# Recognizing a hydrophobic loop on a bacterial methyltransferase

The site on this bacterial type 12 methyltransferase posed a mixed chemical problem. A binder had to cover a loop rich in nonpolar side chains, satisfy the backbone of an adjoining strand, and accommodate the arginines and lysines around them.

Target sequence: MPTHPPGRQHPFGLNGRFTFFKGFLRRPAVVGSIIPSSRFLERRIVAAAEIAQARTVVELGPGTGGTTQAILNALPPTSRLLTLEIDPGFVSYLRSFPDPRLCVHLGSAERIGETLAEHGLARPDAVVSGIPFSNMPAECGRRILRAVWACLVPGGRFVAYQFVKRVAELDPATLGTPEVALEFLNVPPVRIFRWCKPMQAADAPDERHAVQRLYTAGSPPS

Starting minibinder, 65 residues: QDLWINEDSEDGKILTRLVDKELRLFFEGARLYNEGKLEEAEKAWEEADEVKEQLLDHQEEILSR

Computed backbone of the complex, before any changes:
Amino acid sequence: MPTHPPGRQHPFGLNGRFTFFKGFLRRPAVVGSIIPSSRFLERRIVAAAEIAQARTVVELGPGTGGTTQAILNALPPTSRLLTLEIDPGFVSYLRSFPDPRLCVHLGSAERIGETLAEHGLARPDAVVSGIPFSNMPAECGRRILRAVWACLVPGGRFVAYQFVKRVAELDPATLGTPEVALEFLNVPPVRIFRWCKPMQAADAPDERHAVQRLYTAGSPPS
Amino acid sequence: QDLWINEDSEDGKILTRLVDKELRLFFEGARLYNEGKLEEAEKAWEEADEVKEQLLDHQEEILSR
Repeated sequence: MPTHPPGRQHPFGLNGRFTFFKGFLRRPAVVGSIIPSSRFLERRIVAAAEIAQARTVVELGPGTGGTTQAILNALPPTSRLLTLEIDPGFVSYLRSFPDPRLCVHLGSAERIGETLAEHGLARPDAVVSGIPFSNMPAECGRRILRAVWACLVPGGRFVAYQFVKRVAELDPATLGTPEVALEFLNVPPVRIFRWCKPMQAADAPDERHAVQRLYTAGSPPS
Repeated sequence: QDLWINEDSEDGKILTRLVDKELRLFFEGARLYNEGKLEEAEKAWEEADEVKEQLLDHQEEILSR
């Protein structure tokens, strides 16, 4: 019997842990009981980044392309996805994807702005990152975060998924405090961080005729 | 129905503690497995499963409020 009420996804068994382990350590899968799923994580990432309403999306560190495919599945037909990946093997694999909205770039996440320009792409409404910020020097992580923040449009979302909190702690002065979600159906569990870049007064919808309040600032959405 | 948490709240502190415990146990099991200590790895992963059950139970409780 599952240890959870009916209607809840069964806890991942040994094979779910083995599938994740294999991806990290390249060991053979345990046959016959694999229930691998990153679909719960992918669904939440796509929703958090508001991919269905995005025109230009950047994905950092796409790896084997699971999240890349989830983004493409939700991305509007006229929108574009740029992936930045430093591993040439992953780049080669991702370039085999048959989706014309996908642009795959071999390069550093620090160069998002330059890369967008090189490919003639607009500034992104969403940036999604699976880069392991915990495994890099803090200053390198901060440069990536600053590059992300600089290229995002006002109102744009930066969504990162990580095991630990480090990404939220690297540059709070620039990005502010993110919303945090926990995806428990992943094995192991994953944190999802979301930052929304503030709208500036010049970028806000033109409602001057209806509203003239200097002191009616609302709280940021949670 | 996605849960966004305040990590400074009592619920956030509980969930964070349990997530970190499950992560430690999961990766300890992976290390033991890589060292060929299969029985010990399975024990670590069984403990991780117990922690995950606590996490899911707590999440259900929060969502039922």

Computation supplied every structure and every verdict on whether binding rose, fell or held steady; nothing was measured.

In the starting model, the binder's N-terminal loop lay along the target strand around V180. Helix 1 covered the target's F163 and the loop from F184 to P189, while helix 2 also met F184. Each mutant was compared with the working design, the best one so far.

## The nonpolar face of helix 1

L23A scored below the starting design. The binder's leucine had rested against target F163, P188 and P189, and with alanine no reliable binding arrangement emerged. A methyl group was probably too small to cover these rings.

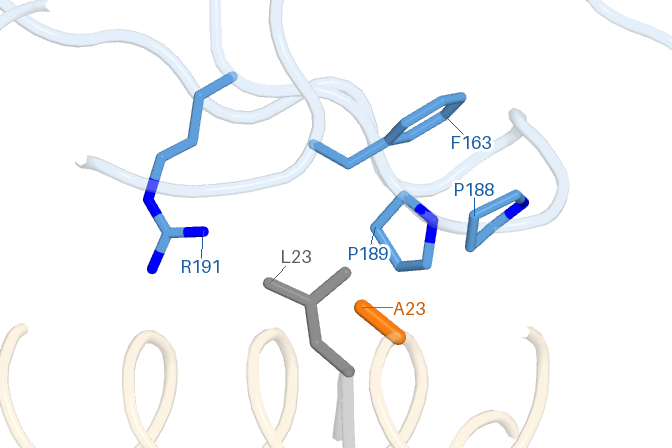
L23A beside target F163, P188 and P189, with the old side chain gray, the new one orange and target residues blue. These views use one predicted model apiece and draw its polar contacts as dashes; the description keeps to bonds found in a majority of the models.

V19F was computed to be favorable and became the working design. Valine had contacted target L182, F184 and P189. Phenylalanine kept L182 and P189, gave up F184, and reached V190 and R191. The broader coverage apparently outweighed the losses, which included the contact between binder L23 and target P188.

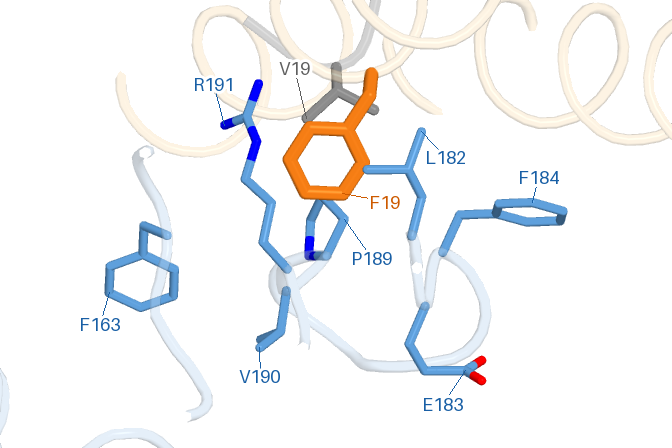
V19F among target L182, F184, P189, V190 and R191.

## Polar contacts at the rim

D49N, in helix 2, scored level with the working design and was not kept. Aspartate had only grazed target R17, and asparagine brushed H10, P11 and F12 instead. Binder F26 also gained a contact with target L25, with no evident benefit.

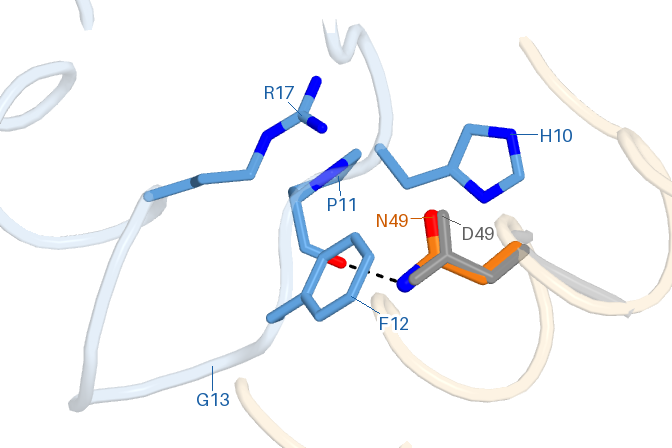
D49N near target H10, P11, F12 and R17.

D20E likewise left the prediction about unchanged and was set aside. Both acids formed a salt bridge from helix 1 to target R191, suggesting that this pairing could absorb an extra methylene.

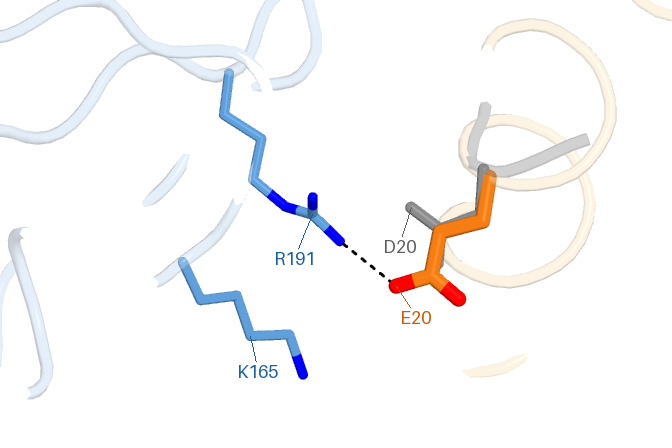
D20E with target K165 and R191.

## The flanks of the target loop and strand

L55K came out far behind in the prediction. Leucine in helix 2 had lain against target F184, whereas the lysine mutant could not be docked with confidence. A long, charged side chain probably suited this surface poorly, since covering an ammonium group strips away its water.

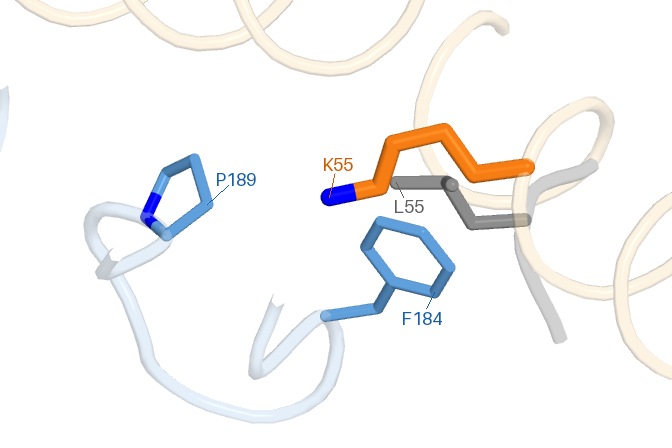
L55K near target F184 and P189.

E7H was computed to be unfavorable. Glutamate in the binder's N-terminal loop had formed a salt bridge with target K165, while histidine made only slight contact with V180. This mutant alone could not distinguish the cost of losing the acid from that of introducing the ring.

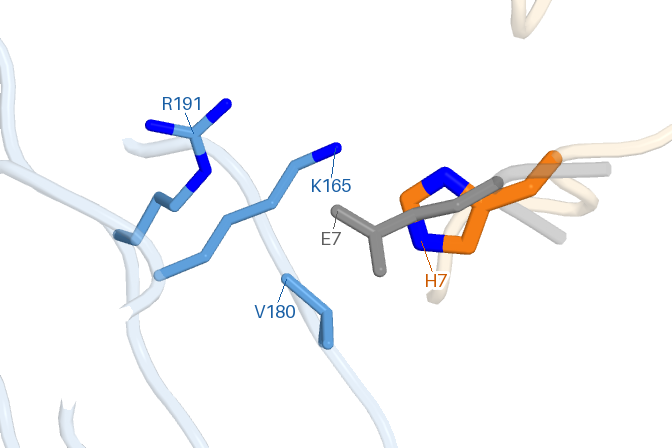
E7H near target K165, V180 and R191.

I5Y scored far below the working design. Isoleucine had made a backbone-to-backbone hydrogen bond with target V180 and nestled against V180 and L182. With tyrosine, the placement of the binder became uncertain. Its β-branching makes isoleucine well suited to strand geometry, and the larger phenol may have disturbed that pairing.

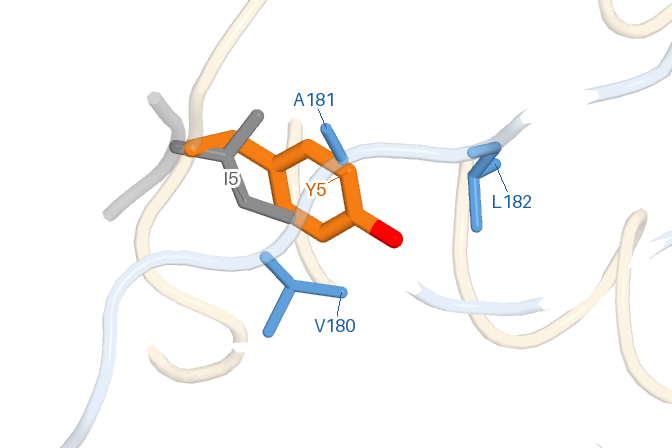
I5Y beside target V180, A181 and L182.

## Helix 2 and its surroundings

Q59E came out far ahead in the prediction and joined V19F in the working design. Glutamine and glutamate both lay against target F184, so the contacts did not explain the gain. Longer-range attraction to basic target residues such as R44 was possible, but no new salt bridge appeared.

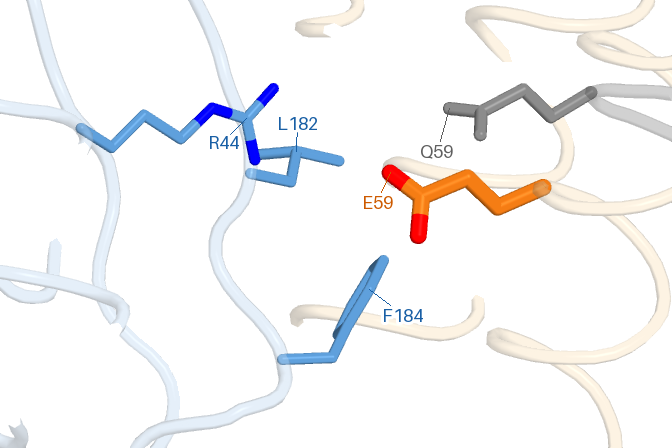
Q59E with target R44, L182 and F184.

D49N, tried again with Q59E in place, scored below the working design. Aspartate and asparagine each made only glancing contact with target R17. Losing a negative charge near arginine may have cost something, although the same mutation had been neutral earlier, so any preference was tentative.

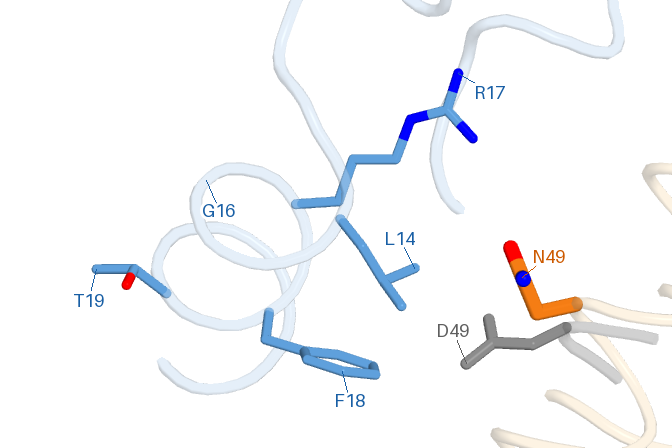
D49N near target L14, G16, R17 and F18.

## The far end of helix 1

F26W scored on a par with the working design and was not adopted. Tryptophan retained phenylalanine's contacts with target V187 and P188 and added F21, while binder E46 gained a contact with target L14. The position accepted a larger ring, but the extra contacts brought no predicted advantage.

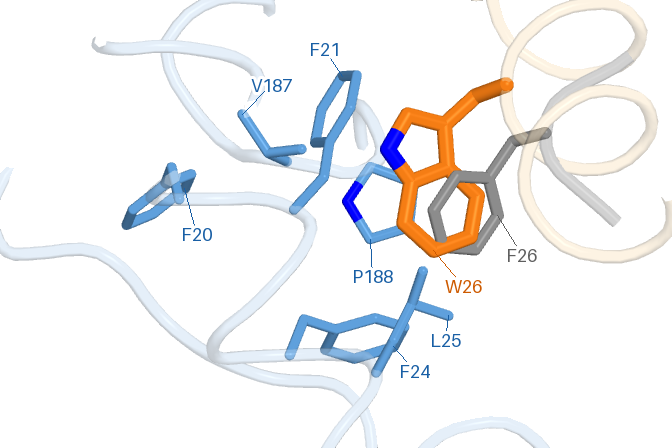
F26W among target F21, L25, V187 and P188.

Y33G was computed to be unfavorable. Tyrosine had lightly touched target K22 and R26, and glycine made no lasting contact. Because glycine also tends to destabilize helices, the penalty may have arisen partly within the binder.

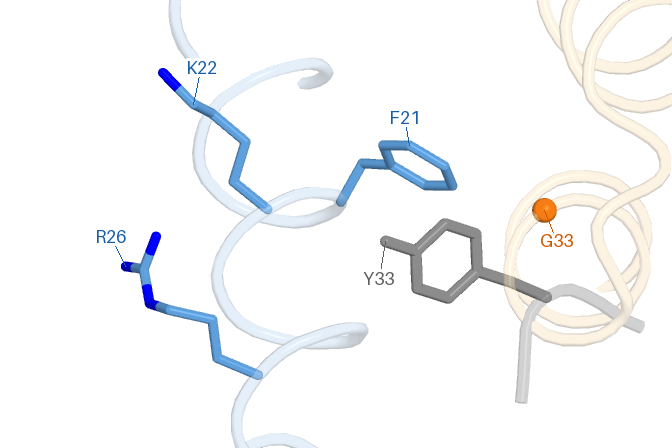
Y33G near target F21, K22 and R26.

## Side chains around the central patch

L55A scored far above the working design and was carried forward with V19F and Q59E. Alanine still touched target F184, as leucine had. Elsewhere, binder L23 regained target P188, and binder D2 lost its packing against target R44. The smaller residue may have let the helices settle more comfortably around the target loop. Together with the lysine result, obtained on an earlier design, this suggested a preference for a compact, nonpolar side chain.

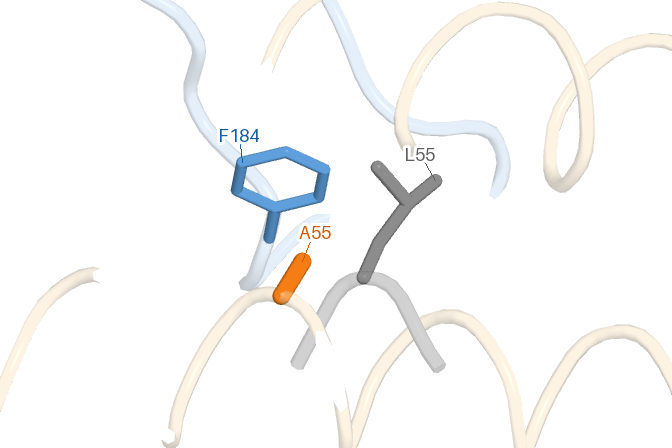
L55A beside target F184.

E7A made little difference to the prediction, and glutamate was retained. Alanine gave up the salt bridge with target K165 and formed no persistent contact in its place. The bridge therefore seemed dispensable here. The earlier penalty for histidine may have reflected the ring itself, or the different design in which it was tested.

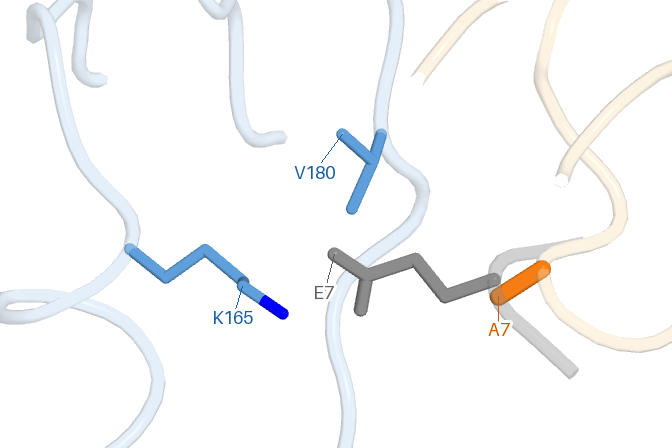
E7A near target K165 and V180.

F19E came out far behind in the prediction. Phenylalanine by then contacted target L182, F184, P189, V190 and R191. Glutamate kept all but V190 and formed a salt bridge with R191, while binder E7 picked up target V180. The new ion pair probably could not repay the cost of replacing an aromatic ring with a carboxylate in largely nonpolar surroundings.

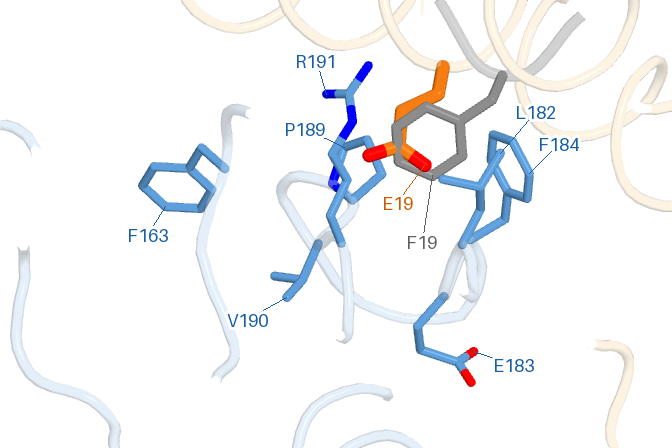
F19E among target L182, F184, P189, V190 and R191.

## The contact with the target's N-terminal helix

Y33H scored about even with the working design and was not kept. In this background tyrosine rested against target K22 and L25, whereas histidine only skimmed L25; binder E60 also gained a contact with target R8. Tolerance of histidine but not glycine suggested that having a side chain mattered more than tyrosine's particular contacts.

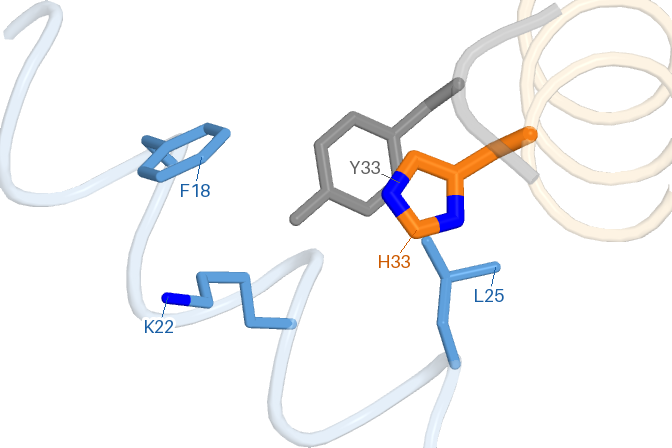
Y33H near target F18, K22 and L25.

## What the site favored

The best design overall was V19F+L55A+Q59E, which scored far above the start and had a confidently predicted interface.

Final sequence: QDLWINEDSEDGKILTRLFDKELRLFFEGARLYNEGKLEEAEKAWEEADEVKEQALDHEEEILSR

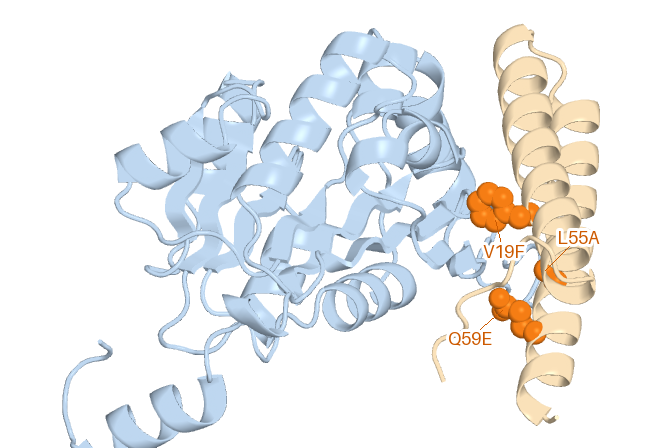
The final complex, with the target pale blue, the binder pale orange and the side chains that differ from the start as orange spheres.

The predictions favored a nonpolar core with side chains sized to each position. On the binder, that meant isoleucine at 5 against the target strand, phenylalanine at 19 spanning target L182 and P189 to R191, leucine at 23 over target F163 and the prolines, and a small alanine at 55 against target F184. Position 26 accepted either phenylalanine or tryptophan. Binder W4, L15, F27 and K52 also contacted the target but were never varied.

At the rim, the predictions strongly favored glutamate over glutamine at binder position 59. They leaned toward aspartate at 49, which paired with target R17 in the final model. Either acid served at 20, alanine could replace glutamate at 7, and histidine could replace tyrosine at 33.

The changes to avoid, according to the predictions, were charge in the core at 19 or 55, tyrosine at 5, histidine at 7, and trimming 23 to alanine or 33 to glycine. An added contact or salt bridge was a poorer guide than a side chain whose size and polarity matched its surroundings.